Engineer: The target is Tram-like protein: MNNFNDYLQKHKLFLQIFDLSKLTRKKNLICHTTQNHLIFQYTGKTRFLLKDALNLKELSEKILSSEEKILILHTNAPLCSKAKNYLINEGFLIL

The starting minibinder is: QQKAVLKYAKQVLNNAEDYSKEELKNLIEEIKKILEKQKFSPKIREMIKELLQILEFIAKQKQDQ

Predicted structure:
């Protein structure tokens, strides 16, 4: 799905950078928030694995606690089918 | 439950490439009808409406058939 930039442009979302440095040492993961979204961008080139998906879900829970937001993963990297299925089942949109 | 409808909308969006324009429009209308018939918390309703806006945008980008 390559509609992430189109979605941002259509809705003119005001993205706020969420600083991940206190929660993870990953340098290839960028996080933005809006009122209703928690958006992760994986900027790495290596295949996104199930372990990465499990870590991403755990990270999202730490950020949101009990708050409800639309969870989004955006990446151009290869996405392992097990990782994709896990994130979709856990409520992520993969754009 | 309210979250089940939200999950359904997310599934439609995640699989949007597999639908024709007409199929996606029908799914969008189905979700809109559920939104009209059932009560939702303001936050869940807002989230479903945002997902519908994405779905409508994708449908508009698709070629007929």

Analyst: Every structure and outcome here is a model's prediction, not a laboratory measurement.

Engineer: Binder Glu17 is in helix 1, with no reliable contacts because the model cannot settle on a pose. Is predicted binding better after E17P?

Analyst: No, it's worse, though the variant's placement is uncertain too. Proline may disrupt the helix, but no contacts explain the result.

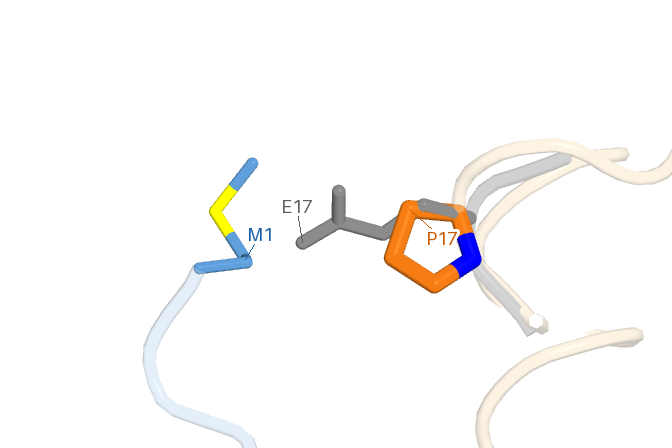
E17P near target Met1, with the old side chain gray, the new one orange and target residues blue. Throughout, dashed lines are the polar contacts of just the one model drawn; the discussion ignores those that don't recur across predictions.

Engineer: Met47, in helix 3, also lacks reliable partners. Does M47L weaken predicted binding?

Analyst: No, it makes it far stronger. A credible pose emerges, with Leu47 against target Asn36, Glu68 and Ile70. Branched, less flexible leucine probably seats better there. This becomes the template, the base for further edits.

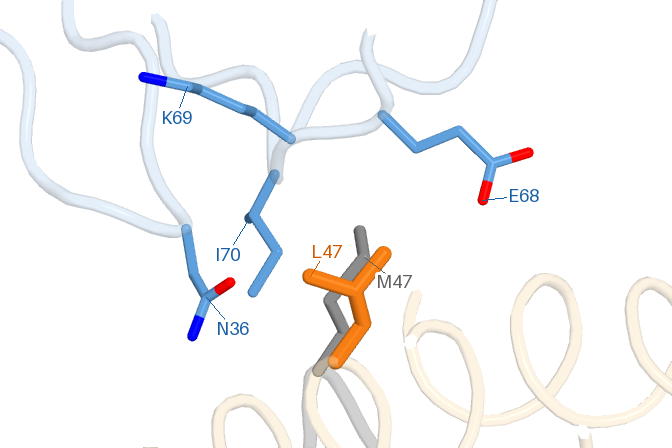
M47L beside target Asn36, Glu68, Lys69 and Ile70.

Engineer: In helix 3, Glu50 hydrogen-bonds to target Asn36 and touches Ile70, while Gln61 grazes target Asn3 and Lys10. Could E50H with Q61R boost affinity?

Analyst: No, predicted binding falls sharply. His50 keeps the hydrogen bond but loses Ile70, and binder Gln53 leaves target Tyr7. Arg61 forms a salt bridge with target Asp6, yet neither edit can be judged separately.

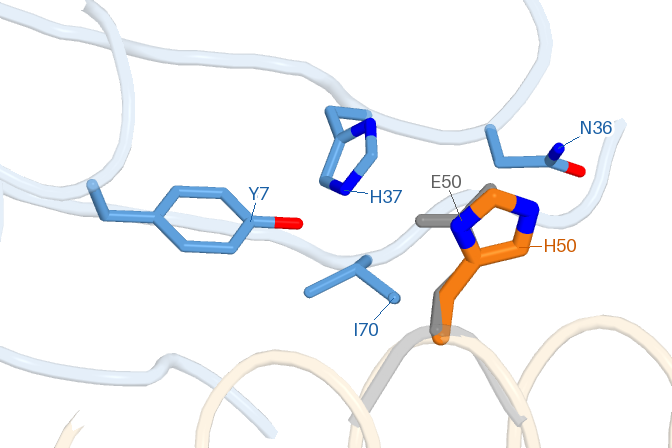
E50H among target Tyr7, Asn36, His37 and Ile70.

Engineer: Leu13, in helix 1, rests against target Leu93. What's the verdict on L13M?

Analyst: Very unfavourable, with much weaker modelled binding. Met13 still meets Leu93, but despite some new packing elsewhere, binder Lys43 and Glu50 lose hydrogen bonds to the target's Glu68 backbone and Asn36. The longer side chain may nudge the binder out of position.

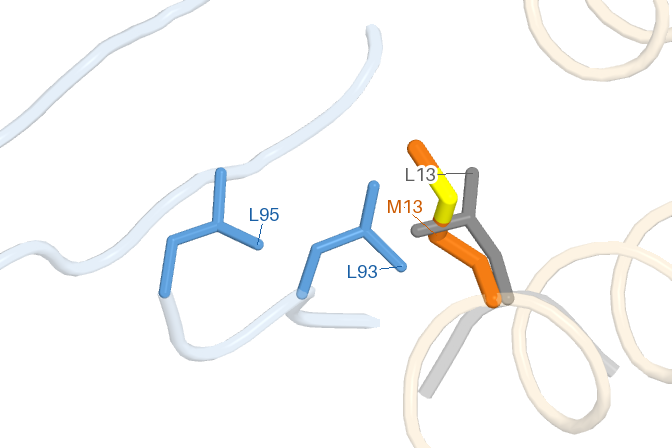
L13M beside target Leu93 and Leu95.

Engineer: Neighbouring Asn14 touches target Ile88 and Leu93 and hydrogen-bonds to the backbone of Phe92 and Ile94. Does N14Y tend to improve or spoil binding?

Analyst: It's predicted to spoil it badly. Tyr14 keeps Ile88 and bonds to target Lys84, but loses both backbone bonds. A small amide can both donate and accept hydrogen bonds along this loop, which the bulky ring probably cannot reproduce.

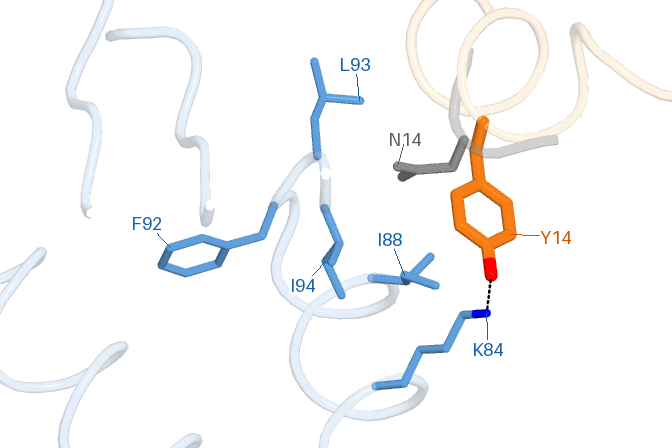
N14Y with target Lys84, Ile88, Phe92, Leu93 and Ile94.

Engineer: With Asn14 holding that loop and Glu50 against target Asn36 and Ile70, is binding better after N14V plus E50R?

Analyst: No, it's computed to be far worse, with no dependable pose. Valine's side chain cannot hydrogen-bond and arginine reverses the charge at 50, so either could be responsible.

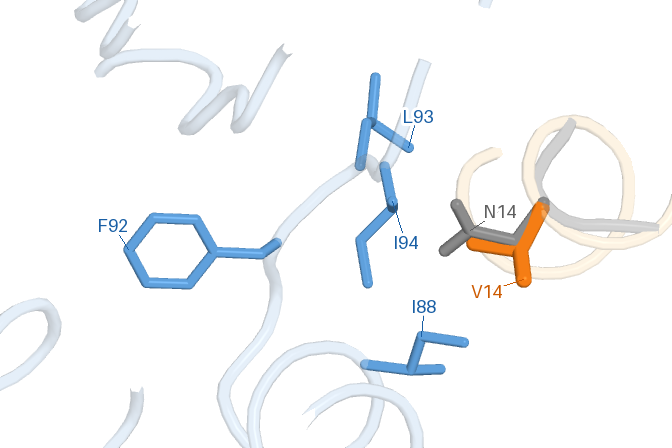
N14V overlaid on the template's pose, near target Ile88, Phe92, Leu93 and Ile94.

Engineer: Back to Leu13 and its contact with target Leu93. Does L13Q make a weaker binder?

Analyst: Yes, much weaker in the prediction. Gln13 still touches Leu93, but contacts rearrange: binder Gln53 and Phe57 leave target Tyr7, and Lys43 loses its backbone bond. Like methionine, glutamine may be too long, and it is also polar beside a greasy partner.

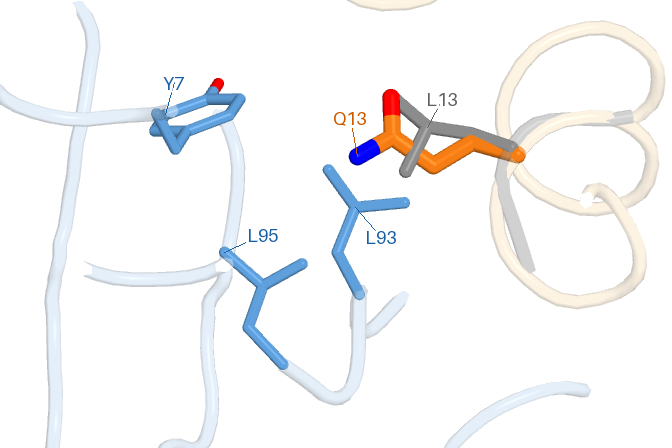
L13Q near target Tyr7, Leu93 and Leu95.

Engineer: Lys3, in helix 1, forms a salt bridge with target Glu68, and Gln53 touches and hydrogen-bonds to target Tyr7. Could K3R with Q53T raise affinity?

Analyst: Yes, predicted binding improves, and both edits enter the template. Arg3 keeps the salt bridge, and Thr53 touches Tyr7 without the hydrogen bond. Arginine's broad charged group may suit Glu68, but the contacts don't show which edit helps.

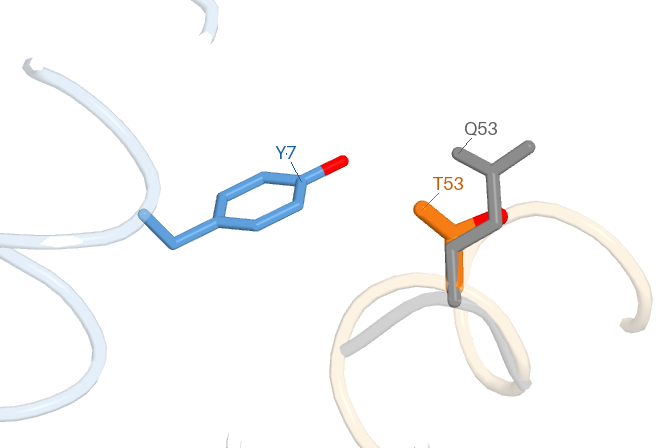
Q53T beside target Tyr7.

Engineer: Glu50 now bonds to target Asn36 and touches His37 and Ile70. Phe57, further along helix 3, covers target Asn3, Asp6, Tyr7 and Lys10. What's the verdict on E50D with F57Q?

Analyst: Unfavourable, with a large predicted loss. Asp50 bonds to target His11 and His37 but leaves Asn36, while Gln57 only brushes Lys10. Both the shorter acid and the missing ring could contribute.

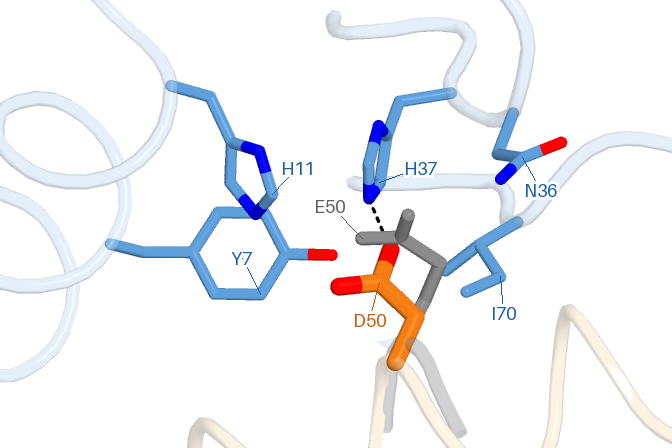
E50D among target Tyr7, His11, Asn36, His37 and Ile70.

Engineer: In this template, Leu13 contacts both Leu93 and Leu95 of the target. Does L13V help or harm binding?

Analyst: It's predicted to help, giving a new template. Val13 keeps only Leu93, and binder Leu51 now reaches that residue too, although Thr53 leaves target Tyr7. A compact hydrophobic side chain may let the binder settle closer, where longer ones interfere.

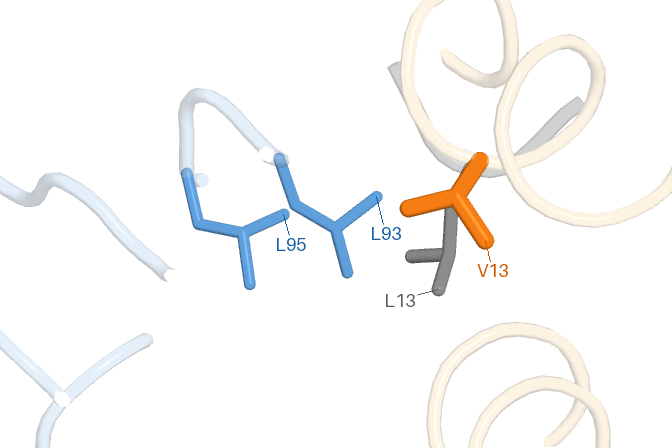
L13V beside target Leu93 and Leu95.

Engineer: Glu50 now lies against target Asn36, His37 and Ile70 without a hydrogen bond. Is binding better after E50I?

Analyst: No, modelled binding is far worse. Ile50 retains Asn36 and His37 but loses Ile70. This partly polar patch may need glutamate's reach or charge.

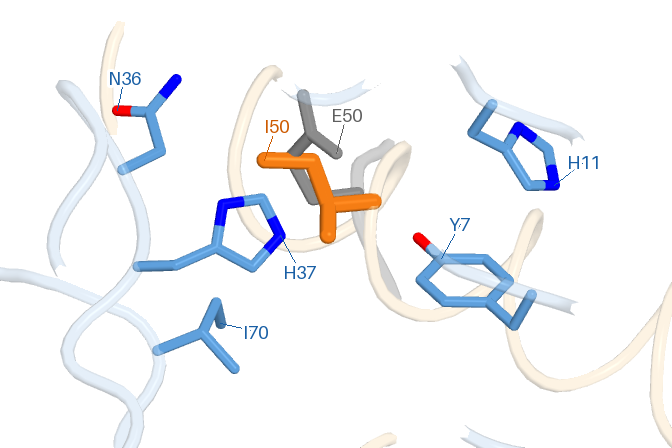
E50I among target Tyr7, His11, Asn36, His37 and Ile70.

Engineer: Starting from those same three Glu50 contacts, does E50F weaken binding?

Analyst: Yes, the predicted drop is large. Phe50 touches target Tyr7, His37 and Ile70 but leaves Asn36. Reaching Ile70 is apparently not enough, which suggests that the acidic group matters.

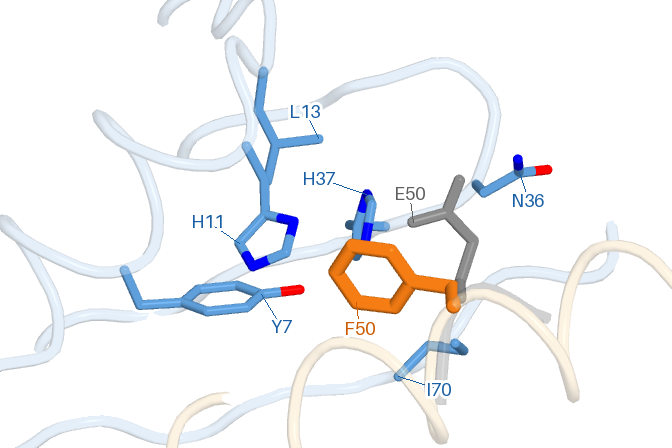
E50F with target Tyr7, His11, Asn36, His37 and Ile70.

Engineer: Phe57 now sits against target Met1, Asn3, Asp6 and Tyr7. Could F57Y boost affinity?

Analyst: No, predicted binding stays about level, so the template keeps phenylalanine. Tyr57 touches target Met1, Tyr7 and His11 and hydrogen-bonds to Asp6. The ring probably does the main work, with the new bond merely replacing one to water.

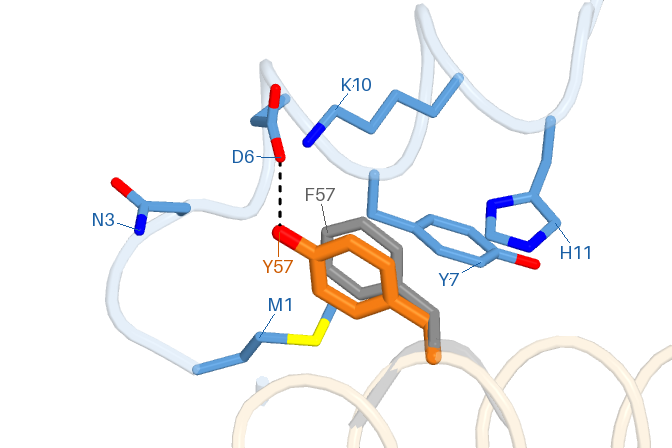
F57Y among target Met1, Asn3, Asp6, Tyr7 and His11.

Engineer: Glu46, in helix 3, hydrogen-bonds to target Gln35 and Asn36. What's the verdict on E46Q?

Analyst: Neutral: expected binding is about unchanged, and Glu46 stays. Gln46 still touches Asn36 but makes neither bond, so those bonds seem to add little.

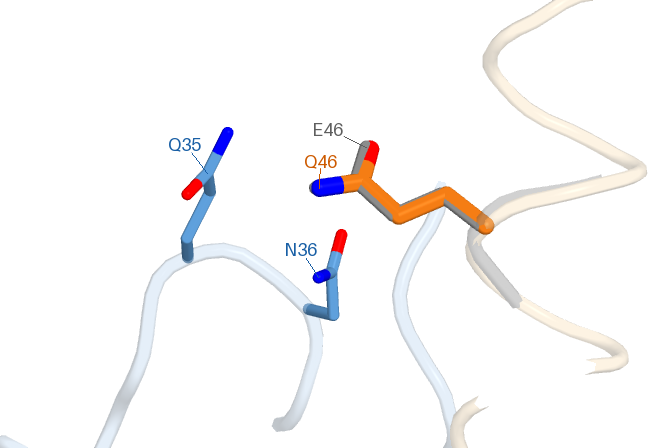
E46Q beside target Gln35 and Asn36.

Engineer: Returning to Glu50, against target Asn36, His37 and Ile70, does E50K improve or spoil binding?

Analyst: It spoils predicted binding severely, leaving no trustworthy pose. Lysine is long but positive, which again points to a preference for negative charge.

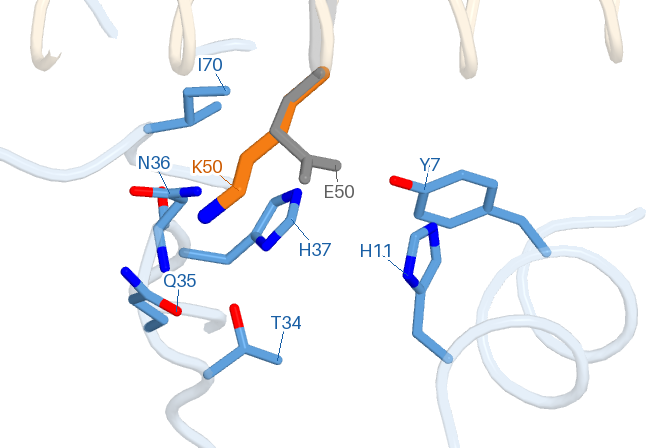
E50K overlaid on the template's pose, near target Asn36, His37 and Ile70.

Engineer: Beside Glu50 and its three partners, Leu51 touches target Ile70 and Leu93. Is binding better after E50G with L51H?

Analyst: No, it's predicted to be far worse. The binder shifts, Gly50 bonds to His37 through its backbone, and His51 keeps only Ile70. Binder Asn14 loses target Ile88, Phe92 and Leu93. Removing one side chain and making its neighbour polar could each unseat the interface.

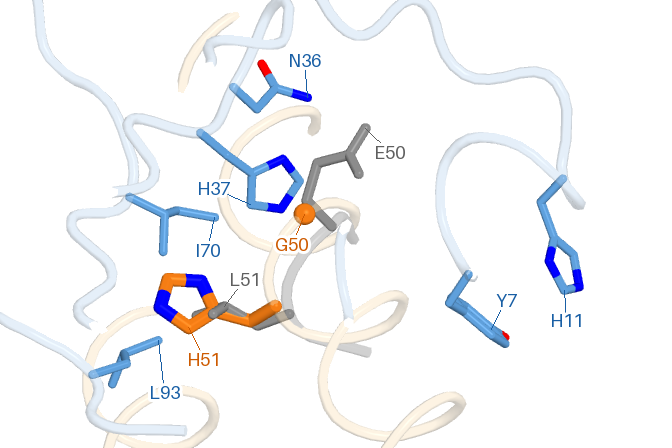
E50G and L51H near target Asn36, His37, Ile70 and Leu93.

Engineer: Which design comes out best overall?

Analyst: The template carrying K3R, L13V, M47L and Q53T, with a confident interface and far better predicted binding than the start: QQRAVLKYAKQVVNNAEDYSKEELKNLIEEIKKILEKQKFSPKIRELIKELLTILEFIAKQKQDQ

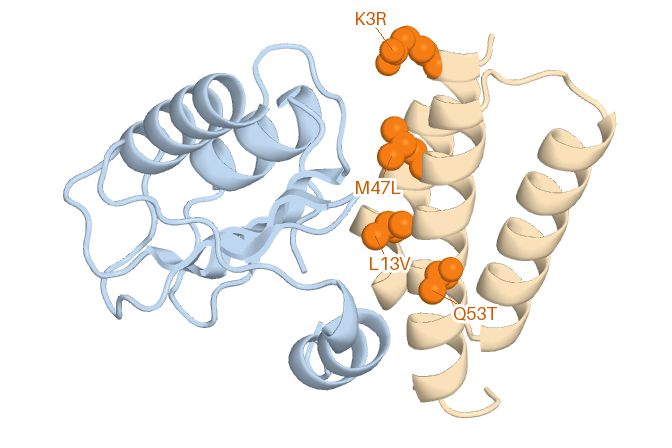
The final complex, with the target pale blue, the binder pale orange and the changed side chains as orange spheres.

Engineer: What does this target want from a binder?

Analyst: The predictions favor a hydrophobic centre, with binder Leu47 and Leu51 against target Ile70, and Leu51 and compact Val13 against target Leu93. Around it, they favor Asn14 bonding to the target backbone at Phe92 and Ile94, and glutamate at 50 beside target Asn36 and His37.

Binder Arg3 and Lys43 engage target Glu68, while Ile54 and an aromatic ring at 57 cover target Tyr7. Position 46 tolerates either glutamate or glutamine.

The predictions argue against long side chains at 13, a bulky ring at 14, and hydrophobic or positive replacements at 50.